Variants of a minibinder against a Pseudomonadota transposase

The starting design was a 92-residue minibinder, modelled with its first strand paired against a strand of a Pseudomonadota transposase and its first helix lying alongside. All structures were computed, as was each judgment of stronger, weaker or unchanged binding; nothing was measured.

Target sequence: MTLPSGFQWTTSSTSRPGEVPTVIACDGVWVVAMFQRVDDGSWVATLDRHRNGPGGPSRRCSSYEQGRAGAEMWVARHEARLRDDVDQIRRYRDAVKANRLAKASIDPPFGWMG

Starting binder: ESLKEIVKRVFKEMPKLFLRLVKLALNQIKKHKSTAANLVIETKSKEEAELKKKLIEKRMKKYGKKYGLKLVNIKVEQMEDHWAVYIKLEKL

This is the structural model for those sequences.
Amino acid sequence: MTLPSGFQWTTSSTSRPGEVPTVIACDGVWVVAMFQRVDDGSWVATLDRHRNGPGGPSRRCSSYEQGRAGAEMWVARHEARLRDDVDQIRRYRDAVKANRLAKASIDPPFGWMG
Amino acid sequence: ESLKEIVKRVFKEMPKLFLRLVKLALNQIKKHKSTAANLVIETKSKEEAELKKKLIEKRMKKYGKKYGLKLVNIKVEQMEDHWAVYIKLEKL
Repeated sequence: MTLPSGFQWTTSSTSRPGEVPTVIACDGVWVVAMFQRVDDGSWVATLDRHRNGPGGPSRRCSSYEQGRAGAEMWVARHEARLRDDVDQIRRYRDAVKANRLAKASIDPPFGWMG
Repeated sequence: ESLKEIVKRVFKEMPKLFLRLVKLALNQIKKHKSTAANLVIETKSKEEAELKKKLIEKRMKKYGKKYGLKLVNIKVEQMEDHWAVYIKLEKL
């Protein structure tokens, strides 16, 4: 299964080369992140990471491959909403950049971003 | 469970937990031919999560090189009904 145009598997926020791809990003916005549980070796996928932050809802996955496939299906199912979310974040980032010297108060589109 | 009970249990469990962390990290690196591993430990309380974070930091400083690993990032996050310790380890 492939991701919609503009969504891609990537590494963590550091974008380190050779890292296992565990993040789905669009325009630098992380919509999914995956981690392996130490207790039992299963995986978790945090969905809507951009809306809820790293502490948001997650799904348990039996393997990296199953988690990867499930995350791709989820992105495809929610593509239109996710693109709208990404666009809102992009506009927020542009506004913050434009007002950096003035220190204008600009509300982030999602609460955890503040 | 009291803070004293949490501390006692975590110290008792940490050697095995740390070795499991290292083993899974090396497995991710080998299986996917990667340079880094992403892992999580879930706990019932903030106190347990913060203590585990502190002890893992200490053990990575002391033993990380022995296993060919370094700690890149470790962070405690509050989840809906539990706490998570997010850990990124990197191959030396």

Binder N38 and V40 made backbone hydrogen bonds to target Q36, and V40 another to target V38. On the binder's helix, L17, R20, L21 and L24 gathered around target V38. Salt bridges joined binder K31, E42, K88 and E90 to target E65, R37, E19 and R16, respectively. Each trial was built on and compared with the best design so far, called the parent.

In the first trial, the N38M variant was predicted to perform far worse against the target than the parent. On the binder's first strand, asparagine had hydrogen-bonded to target E19 and T22 and rested against F35. Methionine touched target V38 instead, and the backbone bond to target Q36 passed to binder L39. Losing the polar side chain probably let the strand slip.

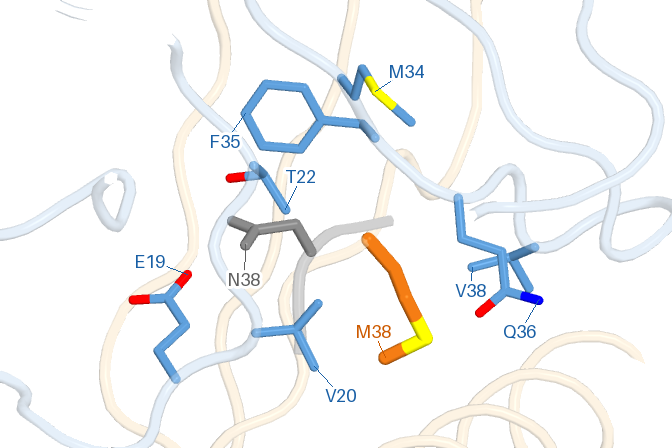
N38M, with the old side chain in gray, the new one in orange and target residues, including E19, T22, F35, Q36 and V38, in blue. Only one of the repeated predictions is pictured each time, with dashes for its possible hydrogen bonds; only those that persist from model to model count as bonds in the text.

The E80D variant showed essentially unchanged predicted binding. This binder loop residue only grazed target G55 as glutamate, and G55 and P57 as aspartate, so shortening the acid apparently put little at stake.

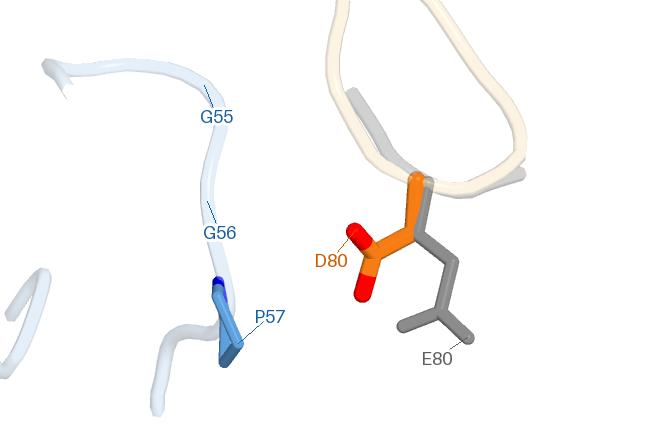
E80D beside target G55, G56 and P57.

L39I and I41N, made together on the first strand, had no appreciable effect on computed binding. Both positions still lay against target V38, and the asparagine added a hydrogen bond to target D39. Binder L21 lost its contact with target V38, so gains and losses may have cancelled. Neither change was kept.

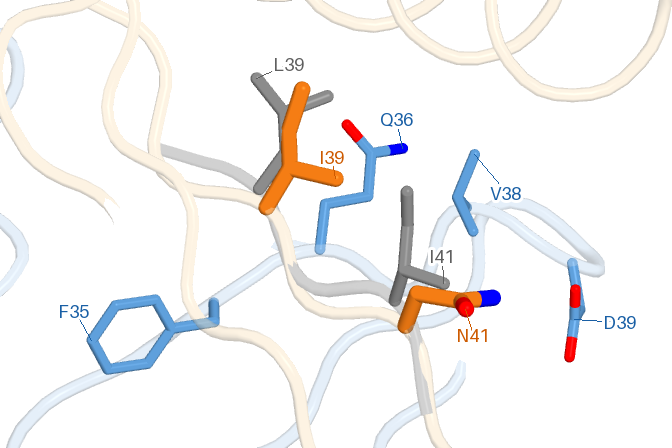
L39I and I41N with target F35, Q36, V38 and D39.

All told, the Q78E variant was expected to bind much as the parent did. Both side chains on the binder's second strand only brushed target G55, leaving the new charge without a partner. A new hydrogen bond between binder N38 and target S12 brought no evident benefit.

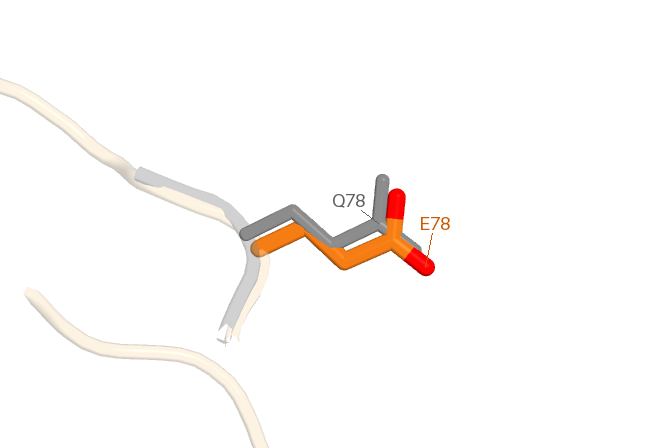
Q78E, with no target residue near enough to be drawn.

V40I seemed to enhance predicted affinity. Isoleucine preserved the backbone pairing and the contacts with target F35 and R37, and also reached target V44. Its extra carbon probably filled this patch of the target's sheet more completely, while its branched shape still suited a strand. Binder R20 also gained a salt bridge to target D39. This variant became the parent.

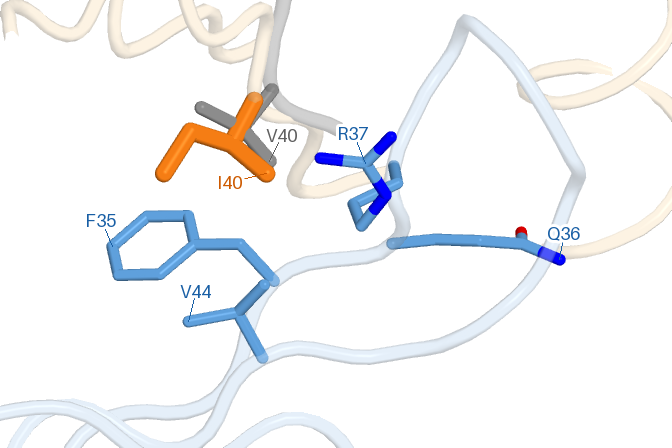
V40I among target F35, Q36, R37 and V44.

The S34H variant performed worse than the new parent in the predictions. Serine in this binder loop had touched target V20; histidine also lay against target G18 and E19 and hydrogen-bonded to the G18 backbone. Binder Q28, however, lost its packing against target Q36. The ring may have nudged the helix, though the contacts did not clearly explain the result.

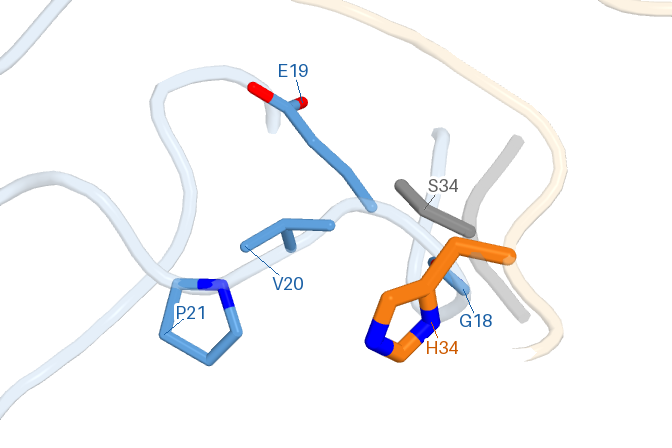
S34H next to target G18, E19, V20 and P21.

The E42K variant showed reduced binding in the model. Glutamate on the binder's first strand had formed a salt bridge with target R37, whereas lysine put a positive charge beside that arginine, presumably turning attraction into repulsion. The binder's helix also lost the L17 contact with target V38 and the R20 bridge to target D39.

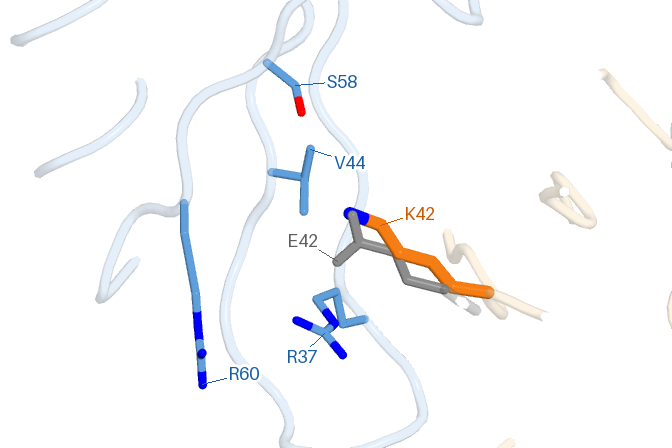
E42K with target R37, V44, S58 and R60.

I40P sharply weakened predicted binding. Isoleucine had supplied both nonpolar packing and backbone bonds to target Q36 and V38. The proline variant could not be placed reliably on the target, so its contacts were unknown. Proline lacks a backbone amide hydrogen and fits strands poorly, which probably disrupted the pairing.

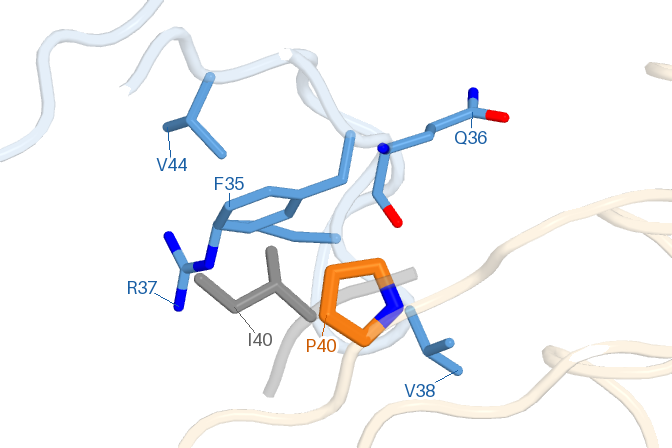
I40P with target F35, Q36, R37, V38 and V44.

On balance, the L39K variant was predicted to bind the target more weakly. Leucine had rested on target V38. Lysine kept that contact and hydrogen-bonded to target Q36, but binder Q28 lost its own hold on Q36, and binder R20 its bridge to target D39. The lysine may have displaced an existing partner while bringing a charge into a nonpolar cluster.

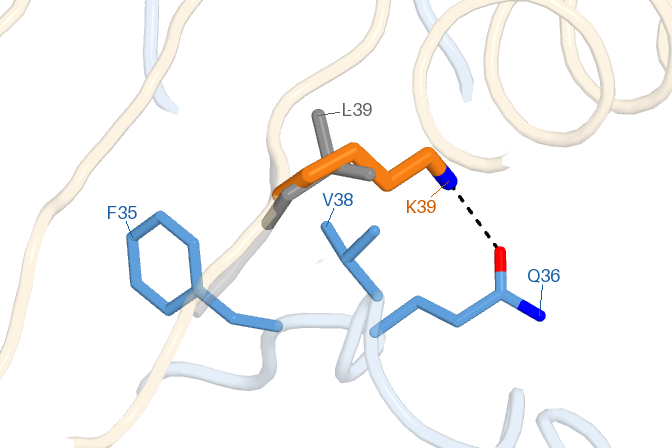
L39K beside target F35, Q36 and V38.

L17H appeared to diminish computed affinity. Leucine on the binder's helix had packed against target V38, while histidine scarcely reached V38 or D39. Binder R20 also lost its hydrogen bond to the target V38 backbone and its bridge to D39. The more polar ring was probably a poorer cover for the valine.

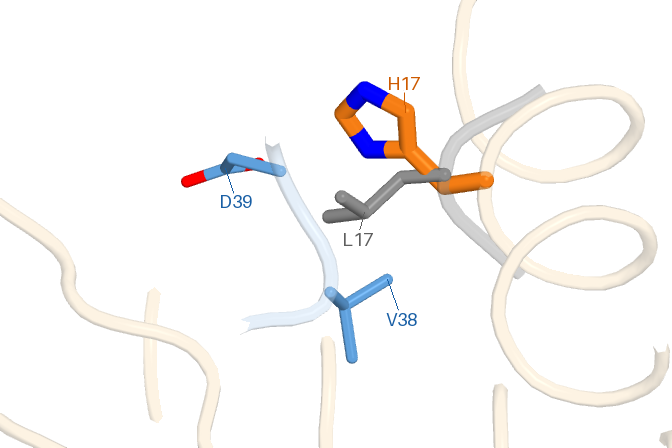
L17H near target V38 and D39.

Against the target, the T35P variant was predicted to outperform the parent. Threonine had touched target R16, and proline extended that contact to G18 and E19, while the backbone of binder K91 gained a hydrogen bond to target R16. Lying in a loop outside the strand pairing, this proline may have steadied a shape that matched the target's loop. It was carried forward with V40I.

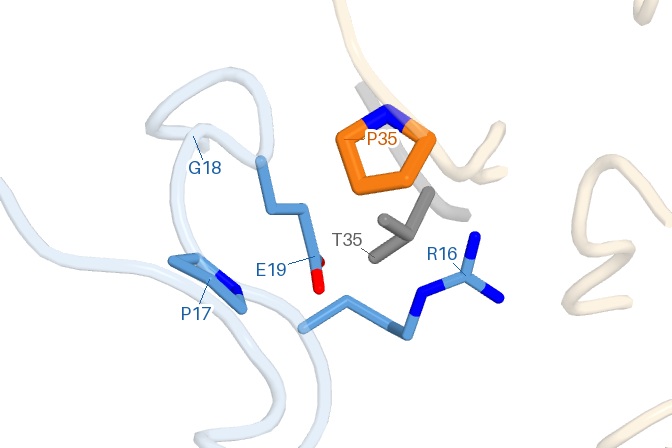
T35P with target R16, P17, G18 and E19.

The K88T variant showed greatly reduced predicted binding. From the binder's third strand, lysine had made a salt bridge with target E19 and a hydrogen bond to S12. Threonine, short and uncharged, made neither and only skimmed S12. Reach and positive charge both seemed to matter here, and a new bridge from binder E42 to target R60 did not compensate.

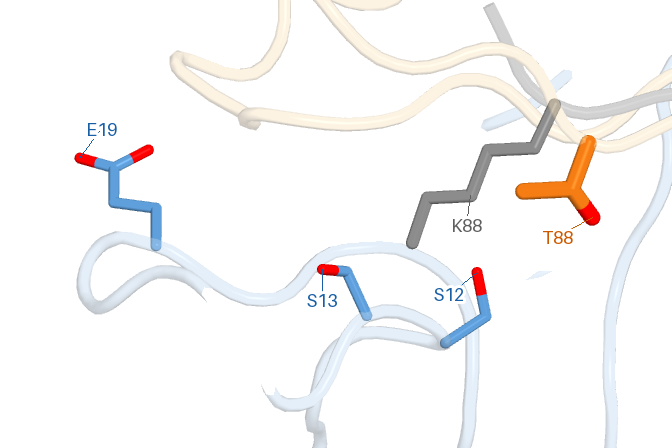
K88T with target S12, S13 and E19.

L24V and Y86F together improved modelled binding. On the binder's helix, valine kept the contact with target V38 and exchanged target G41 for Q36. On the third strand, phenylalanine lay against target F35 and P54 as tyrosine had, suggesting that the ring was enough for that nonpolar surface. Neither change was tried alone, so the gain could not be assigned to either. Both entered the parent.

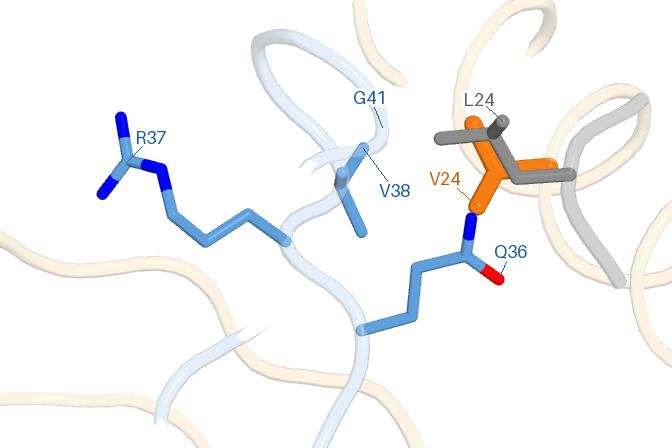
L24V among target Q36, R37, V38 and G41.

Overall, the E77D variant was expected to bind about as well as this parent. Either acid on the binder's second strand rested against target P54, a contact that apparently did not require the longer side chain. Glutamate was retained.

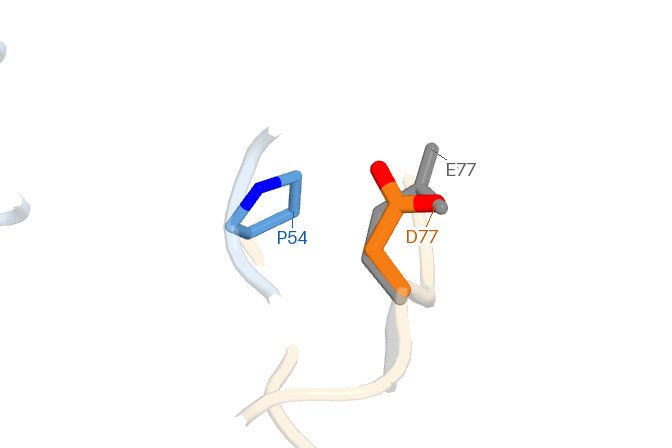
E77D beside target P54.

I41R combined with Q78F seemed to lower predicted affinity. Arginine gave up isoleucine's packing against target V38 for a salt bridge with target D39, while binder position 78 stayed at the fringe near target G55. The bridge may have been worth less than the nonpolar contact it replaced, but the two changes were not separated.

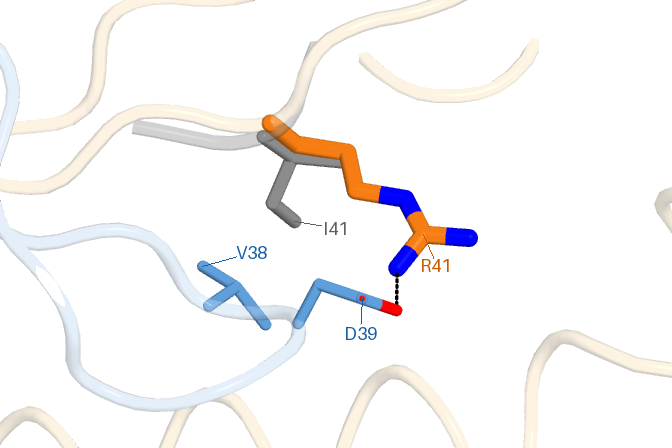
I41R with target V38 and D39.

The variant carrying I41F and E42W fared worse than the parent in the computation. Phenylalanine maintained the contact with target V38, and tryptophan lay against target R37 and V44 but could not form glutamate's salt bridge. Loss of that bridge would fit the E42K result, although the added bulk at either position could also have contributed.

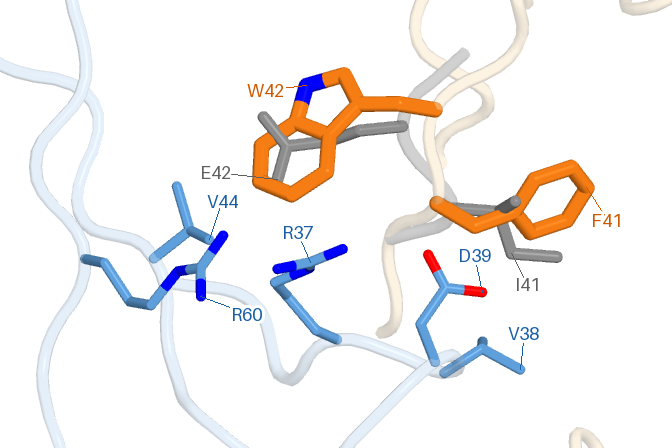
I41F and E42W with target R37, V38, D39, V44 and R60.

The best design overall carried L24V, T35P, V40I and Y86F. It ranked far above the start in predicted binding, and its interface was modelled with confidence.

Final binder: ESLKEIVKRVFKEMPKLFLRLVKVALNQIKKHKSPAANLIIETKSKEEAELKKKLIEKRMKKYGKKYGLKLVNIKVEQMEDHWAVFIKLEKL

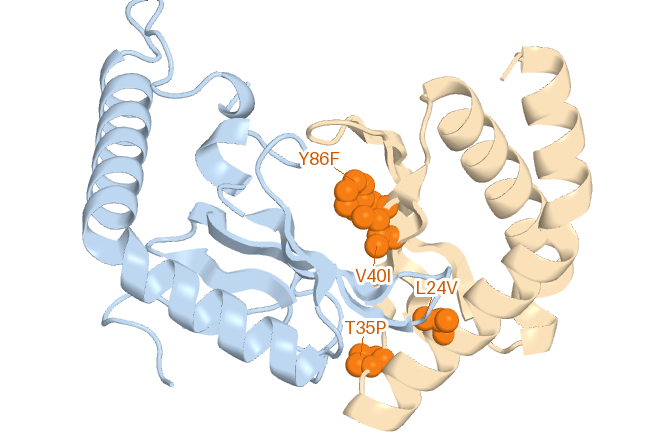
The whole final complex, with the target in pale blue, the binder in pale orange and the side chains that differ from the start as orange spheres.

The predictions favored a binder strand paired with target Q36 and V38, with asparagine at binder position 38 and isoleucine at 40 to pack against target F35, R37 and V44. They also favored complementary charges: lysine at binder 88 for target E19, and glutamate at binder 42 for target R37. Around target V38, moderately sized aliphatic side chains at binder 17, 24, 39 and 41 served well, though asparagine at 41 was tolerated alongside L39I. Proline suited binder loop position 35, and valine at 24 and phenylalanine at 86 were favored as a pair, while conservative changes at 77, 78 and 80 mattered little. The predictions weighed most heavily against methionine at binder 38, proline at 40 and threonine at 88. They also disfavored histidine at 17 or 34, lysine at 39 or 42, and both combinations that put a large residue at 41.